A tyrosine on a loop marks this site on an RNA-binding protein from Thermoplasmata, with lysine-rich helices and hydrophobic side chains nearby. The binder is a helical minibinder of 83 residues. All structures and binding outcomes here are computed, not measured.

Target: MKNRHAMKTKEKKIFLSKLKELYPEINIGKKVKVEVAEMEKYRVIIIEDSLDFFLFDDLPVPVIPAVKKYGLKSRYVEVDEGAIKFILKGADVMLPGIVDADGEIKKDQPVWVRGEGYPAVLATGVALVDGEEMKRGGKGKAVKNLHHIGDKLWKYLMGNIY

Starting binder: MNAEEVKEGLGELAEREGEIEDEDEAQNEIGDFLFEAAKDKRNIFRKMAVIRSALREARRKGQERVARRLDTLLMAYAAMNGL

Structure prediction before any mutation:
């Protein structure tokens, strides 16, 4: 982790406003410490010493533990069992693999991925199509897989820096 | 995989992981094993114990690369099952 620093007051205000818009479930006070750092291919957001988000083109995407930590309900994507192994290898979510999705997802929004019949969040990423299209099905990519169980970021979060 | 299949497969997995230097290739091998182990939802704690035993053996032999990868497998398996 490199170049870890606190957000300036104006930058933090803008960021927290964006977080509240994207994640209305999150209740973070204005006085919390928010830091930015670089880690591998990620720019990461640290809130009160917890790495909770990373940035994809300035879009805050939750790390896997943050989905449960903040009780995120919106923008879920559920995939069939056959898709799980590919997602665990870092593959994007394909439309045929989706069994359900939050119909309110809009393209380019952050999403989180779960497997049918599994309690875990498998991955987080960004929608490539709307949630209504995910529910209709078809061919092509639906979610860009940015972070998944077993990747380098996930290993860091679990305390495995080997 | 049931618990006995996991036990039998871990020996071969550990040997391959000891030879694989490419982390992306190693991740693919671990991911495949993880999915097959998690597919059968029975005997979760027994399977965790079997993986932990393989992890201890790798550490005892000084196989640091294998041990790190089996540690990842153990934690990922637990996470897949909500633990």
């Amino acid at each position: 982790m490199k170049n870890r620093h606190a957000m300036k007051t104006k930058e933090k205000k803008i960021f927290l406003s964006k977080l509240k818009e994207l994640y209305p479930e999150i209740n973070i006070g204005k006085k919390v410490k928010v830091e930015v750092a670089e880690m591998e291919k990620y720019r990461v957001i640290i809130i009160e010493d917890s790495l909770d988000f990373f940035l994809f083109d300035d879009l805050p995407v939750p790390v896997i533990p943050a989905v449960k930590k903040y009780g995120l309900k919106s923008r879920y994507v559920e995939v069939d069992e056959g898709a799980i192994k590919f997602i665990l290898k870092g593959a994007d979510v394909m439309l045929p693999g989706i069994v359900d999705a939050d119909g309110e997802i809009k393209k380019d929004q952050p999403v989180w991925v779960r497997g049918e019949g599994y309690p875990a969040v498998l991955a987080t990423g960004v929608a490539l199509v709307d949630g209504e299209e995910m529910k209709r099905g078809g061919k092509g990519k639906a979610v860009k897989n940015l972070h998944h169980i077993g990747d380098k970021l996930w290993k860091y979060l679990m305390g495995n820096i080997y | 995989m049931n618990a006995e299949e996991v036990k039998e497969g871990l020996g071969e997995l550990a040997e391959r992981e000891g030879e694989i230097e490419d982390e992306d290739e190693a991740q693919n091998e671990i991911g495949d094993f993880l999915f097959e182990a998690a597919k059968d939802k029975r005997n979760i704690f027994r399977k965790m114990a079997v993986i932990r035993s393989a992890l201890r053996e790798a550490r005892r032999k000084g196989q640091e690369r294998v041990a790190r990868r089996l540690d990842t497998l153990l934690m990922a398996y637990a996470a897949m099952n909500g633990l």

The binder initially meets the target through helix 2, helix 4 and the loop residue K41. Each trial makes one or more swaps in the template, the best design so far.

## Trial 1: position 68

Does R68K enhance affinity over the template? No, predicted affinity is comparable. The binder's R68, in helix 4, has no steady target contact, and lysine only grazes the target's I161. The binder's T72 gains a hydrogen bond to the target's N160. Keeping a positive charge at the fringe seems to change little, and the template stays.

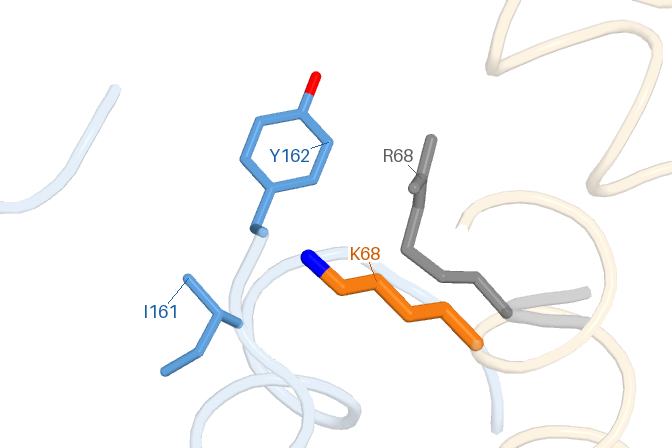
R68K beside the target's I161 and Y162, with the old side chain gray, the new one orange and target residues blue. These views use one predicted model apiece and draw its polar contacts as dashes; the text goes by what most predictions agree on, which may be fewer bonds.

## Trial 2: positions 35 and 68

Would F35Y+R68M help or hurt the interaction? Neither, in the prediction. In binder helix 2, tyrosine lies against the target's E81, I84 and K85 just as phenylalanine does, so its hydroxyl appears to add little. The binder's M68 finds no steady partner. Contacts shift elsewhere without net benefit, and neither swap is kept.

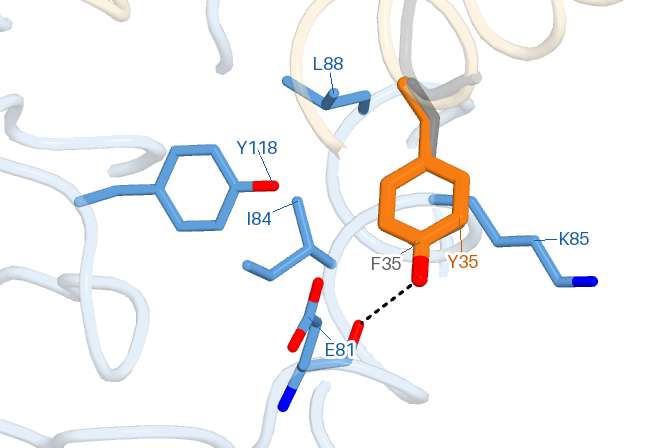
F35Y with the target's E81, I84, K85, L88 and Y118.

## Trial 3: positions 35 and 44

Is F35V+I44V an upgrade? No, it is a sideways move for predicted binding. The smaller V35 keeps the target's K85 but gives up E81 and I84, suggesting that the aromatic ring is dispensable. Binder position 44, in helix 3, has no lasting target contact with either side chain. The template is unchanged.

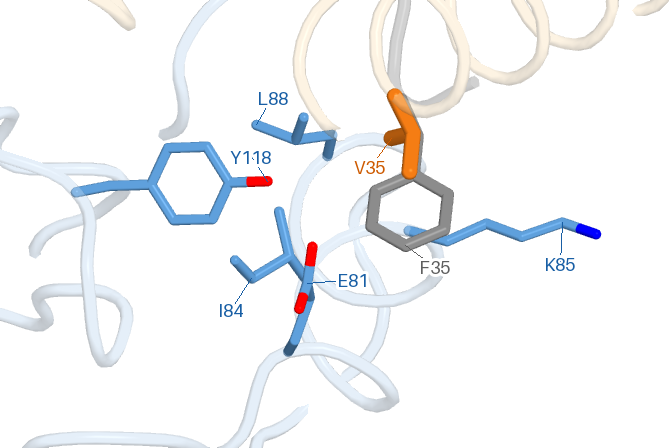
F35V with the target's E81, I84, K85, L88 and Y118.

## Trial 4: positions 35 and 55

Would F35V+L55I bind better or worse than the template? Better, by prediction. V35 again rests on the target's K85, while position 55, in binder helix 3, stays off the interface. The binder's Q27 now meets the target's G150, and its A38 backbone hydrogen-bonds to the target's Y118, although packing on the target's L88 and L122 is lost.

Because F35V brings no gain alongside I44V, the accompanying swap seems to matter, perhaps by altering how the helices settle. Both swaps enter the template.

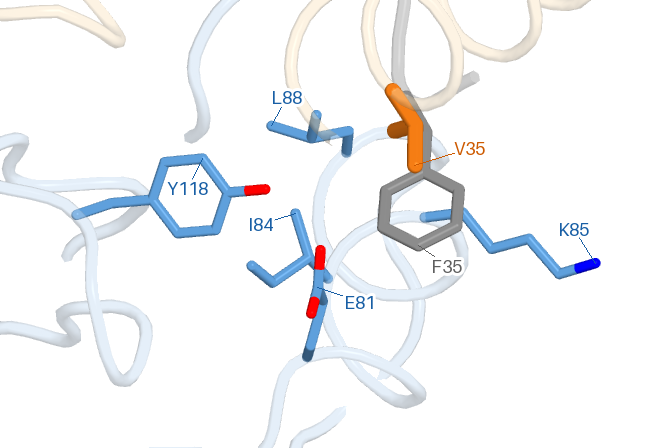
F35V among the target's E81, I84, K85, L88 and Y118.

## Trial 5: positions 39 and 79

Does K39L+A79L compromise binding or strengthen it? Predicted binding is severely compromised. In the template, K39 of helix 2 brushes the target's E81 and Y118, and A79 of helix 4 brushes A120 and W154. The variant cannot be placed reliably, so its contacts are unknown. Losing a charge near E81 or adding bulk near W154 could be responsible. Both swaps are dropped.

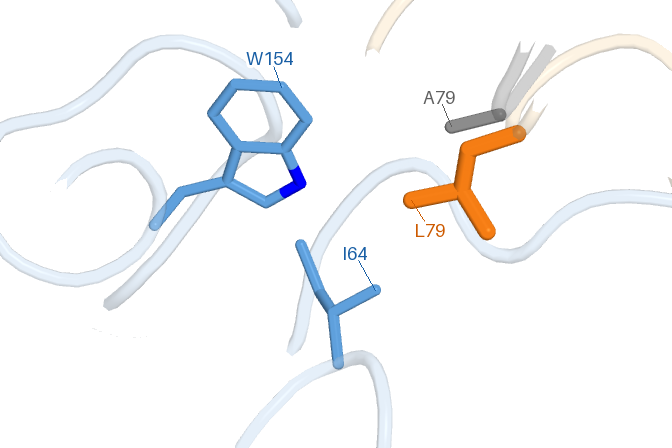
A79L with the target's I64 and W154.

## Trial 6: positions 72 and 79

With T72S+A79L, does binding climb or drop? It is predicted to drop. The binder's T72, in helix 4, packs against the target's K155, whereas serine, a methyl group smaller, only skims W154 and K155. L79 reaches the target's I149, yet that contact does not rescue the pair. Both variants containing A79L fare poorly, though neither isolates it. The template stands.

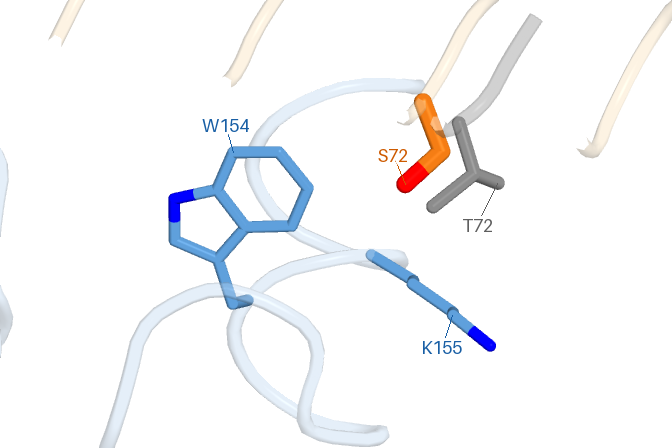
T72S beside the target's W154 and K155.

## Trial 7: positions 75 and 82

Does M75F+G82H enhance affinity? No, predicted affinity is greatly diminished. The binder's M75, in helix 4, lies against the target's M158, and its loop residue G82 lightly touches the target's K68 and P119. No trustworthy bound arrangement emerges for the variant. A rigid ring might fit poorly in place of either flexible methionine or tiny glycine. Neither swap is kept.

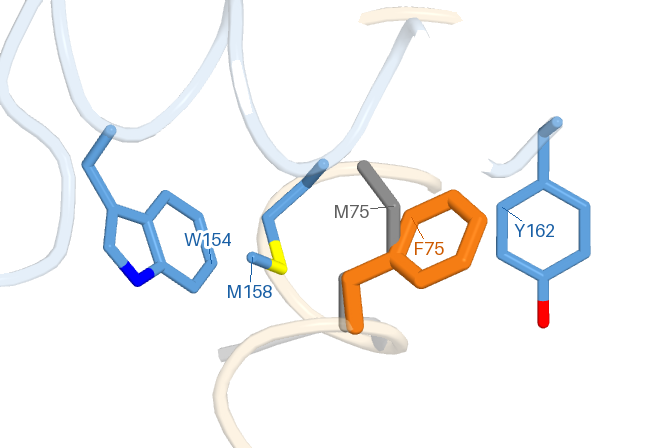
M75F, with the variant laid onto the earlier design's pose, near the target's W154, M158 and Y162.

## Trial 8: positions 39 and 41

Would K39N+K41R help or hurt? It hurts the modelled interaction. N39 stays as loosely associated with the target's E81 and Y118 as lysine is. In the binder's loop, R41 retains K41's packing on Y118 and adds a salt bridge to E81, packing on G117 and hydrogen bonds to the E116 and G117 backbone.

The binder's Q27 loses the target's G150, but overall these richer contacts do not explain the decline. The template keeps both lysines.

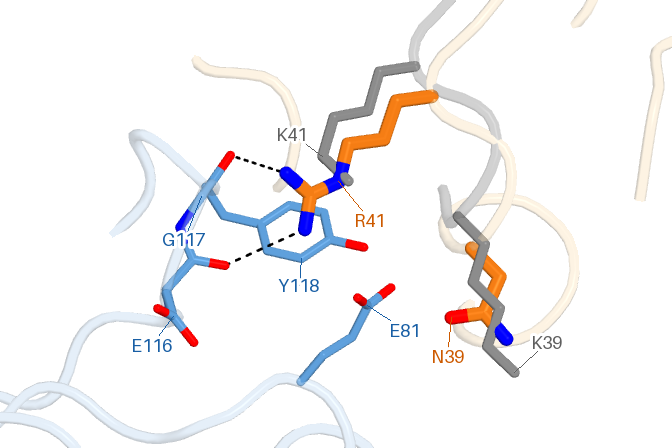
K39N+K41R with the target's E81, E116, G117 and Y118.

## Trial 9: position 82

Is G82Y an upgrade? No, it is a steep downgrade in predicted binding. Glycine sits just within reach of the target's K68 and P119, and with tyrosine the binder has no dependable placement. This lone swap suggests that the binder's final loop needs glycine's small size or backbone freedom, which could also account for trial 7. G82 stays.

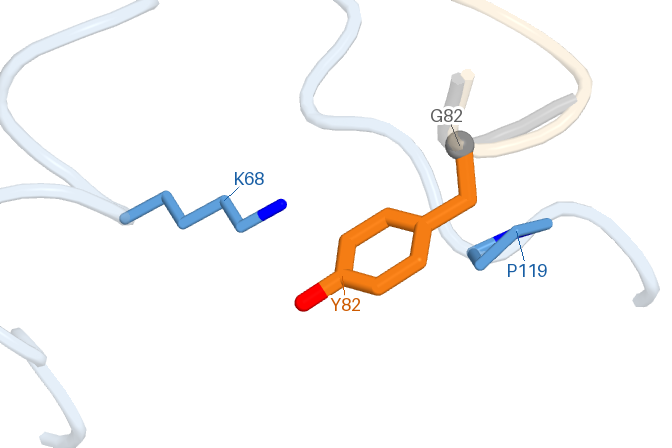
G82Y beside the target's K68 and P119.

## Trial 10: position 32

Would D32W bind better or worse than the template? Far worse, by prediction. The binder's D32, in helix 2, forms a salt bridge with the target's K89. Tryptophan replaces that negative charge with a bulky neutral ring system, and no convincing complex results. Lost charge pairing, crowding or both are plausible causes. D32 stays.

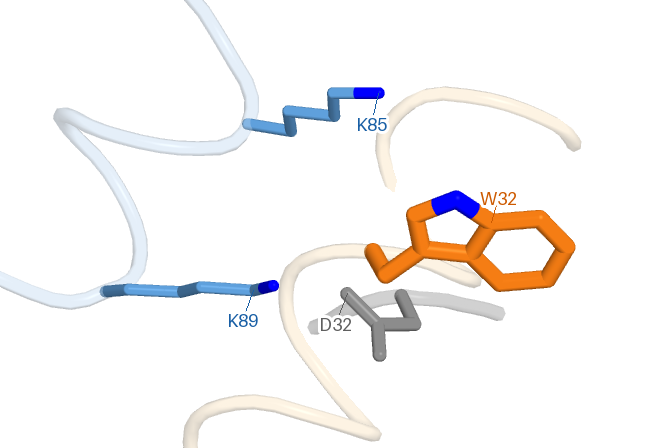
D32W beside the target's K85 and K89.

## Trial 11: positions 39 and 82

Does K39P+G82D strengthen binding or compromise it? Computed binding is compromised. P39 keeps lysine's glancing contact with the target's E81 and Y118. D82 goes beyond glycine's light touch, forming a salt bridge with the target's K68 and leaning on P119. However, the binder's K41 loses its packing on Y118. Proline may distort helix 2, or losing glycine may cost more than the bridge returns. Neither swap is kept.

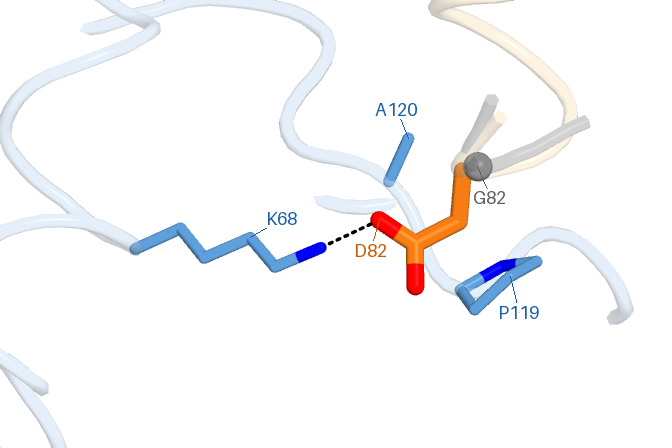
G82D with the target's K68, P119 and A120.

## Trial 12: positions 41 and 75

With K41S+M75I, does binding rise or fall? It falls sharply in the prediction. The template's K41 and M75 rest on the target's Y118 and M158 respectively, while the variant's placement is too uncertain to read. Serine is probably too short to cover the tyrosine, and branched isoleucine lacks methionine's reach. Either could be at fault, and the template remains.

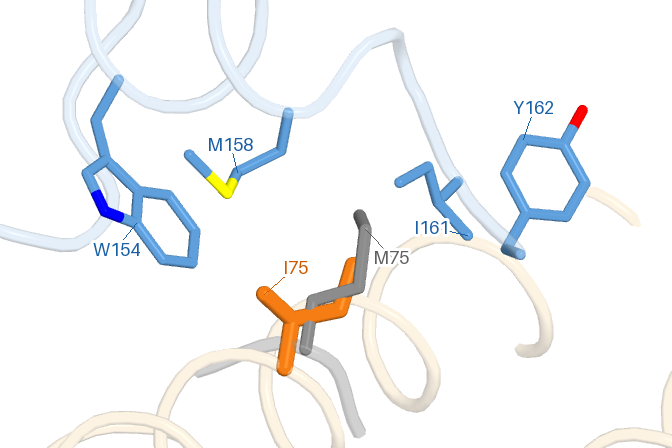
M75I with the target's W154, M158, I161 and Y162.

## Trial 13: positions 38 and 71

Does A38V+D71R enhance affinity? Yes, predicted affinity is enhanced. In binder helix 2, A38's backbone hydrogen bond to the target's Y118 gives way to valine packing on that residue. In helix 4, D71 has no steady partner, and arginine just reaches the target's Y162. The binder's M80 also regains the target's L122.

Extra nonpolar surface against the tyrosine is a plausible cause, but the charge reversal may contribute. Both swaps join the template.

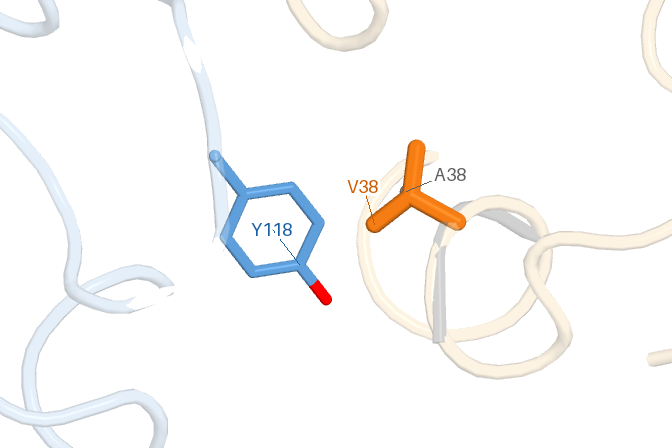
A38V beside the target's Y118.

## Trial 14: position 28

Would N28F help or hurt? It hurts predicted binding badly. The binder's N28, in helix 2, only grazes the target's K89, whereas phenylalanine packs against it. That closer contact does not explain the loss, though a small polar residue may better suit the surroundings of this charged lysine. N28 stays.

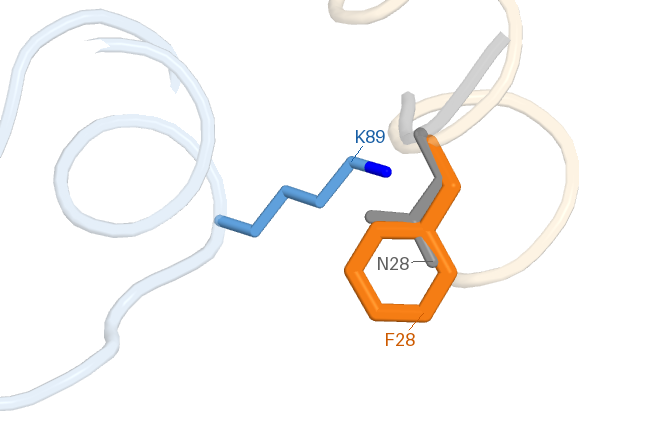
N28F beside the target's K89.

## Trial 15: position 31

Is G31V an upgrade? Yes, a large one for predicted binding. The binder's G31, in helix 2, makes no steady target contact, but valine nestles against the target's K85, L88 and K89. It probably fills a gap lined by the leucine and the lysines' nonpolar stems, and replacing glycine may also steady the helix. Although the binder's Q27 loses its packing on the target's G150, the swap is kept.

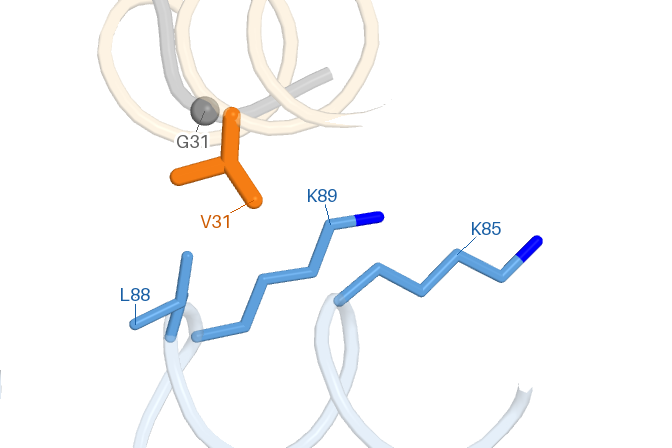
G31V with the target's K85, L88 and K89.

## The resulting design

The best design carries G31V+F35V+A38V+L55I+D71R. It is predicted to bind far better than the start, with a confidently modelled interface.

Final binder: MNAEEVKEGLGELAEREGEIEDEDEAQNEIVDFLVEAVKDKRNIFRKMAVIRSAIREARRKGQERVARRLRTLLMAYAAMNGL

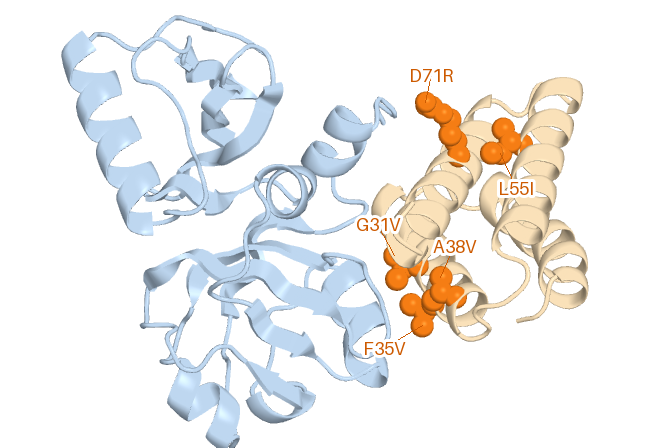
The final complex, with the target pale blue, the binder pale orange and side chains that differ from the start as orange spheres.

## What this target wants

Along binder helix 2, the predictions favor compact nonpolar side chains: V31 against the target's K85, L88 and K89, V35 against K85, and V38 against Y118. Only V31's benefit is isolated by a single swap. Around the target's K89, they favor a small polar residue at binder position 28 and an acid at 32.

Elsewhere, the favored design uses long, flexible side chains. The binder's K39 and K41 meet the target's E81 and Y118 respectively, its M75 covers W154, M158 and N160, and its M80 lies on Y118 and L122. The binder's polar Q27, R68, R71 and T72 add hydrogen bonds to the target's C-terminal region.

The predictions disfavor the aromatic swaps at binder positions 28, 32 and 82, the last of which does best as glycine. Replacing the binder's K39, K41, T72, M75 or A79 also looks risky, though that evidence comes only from paired swaps. A new salt bridge does not by itself guarantee better predicted binding.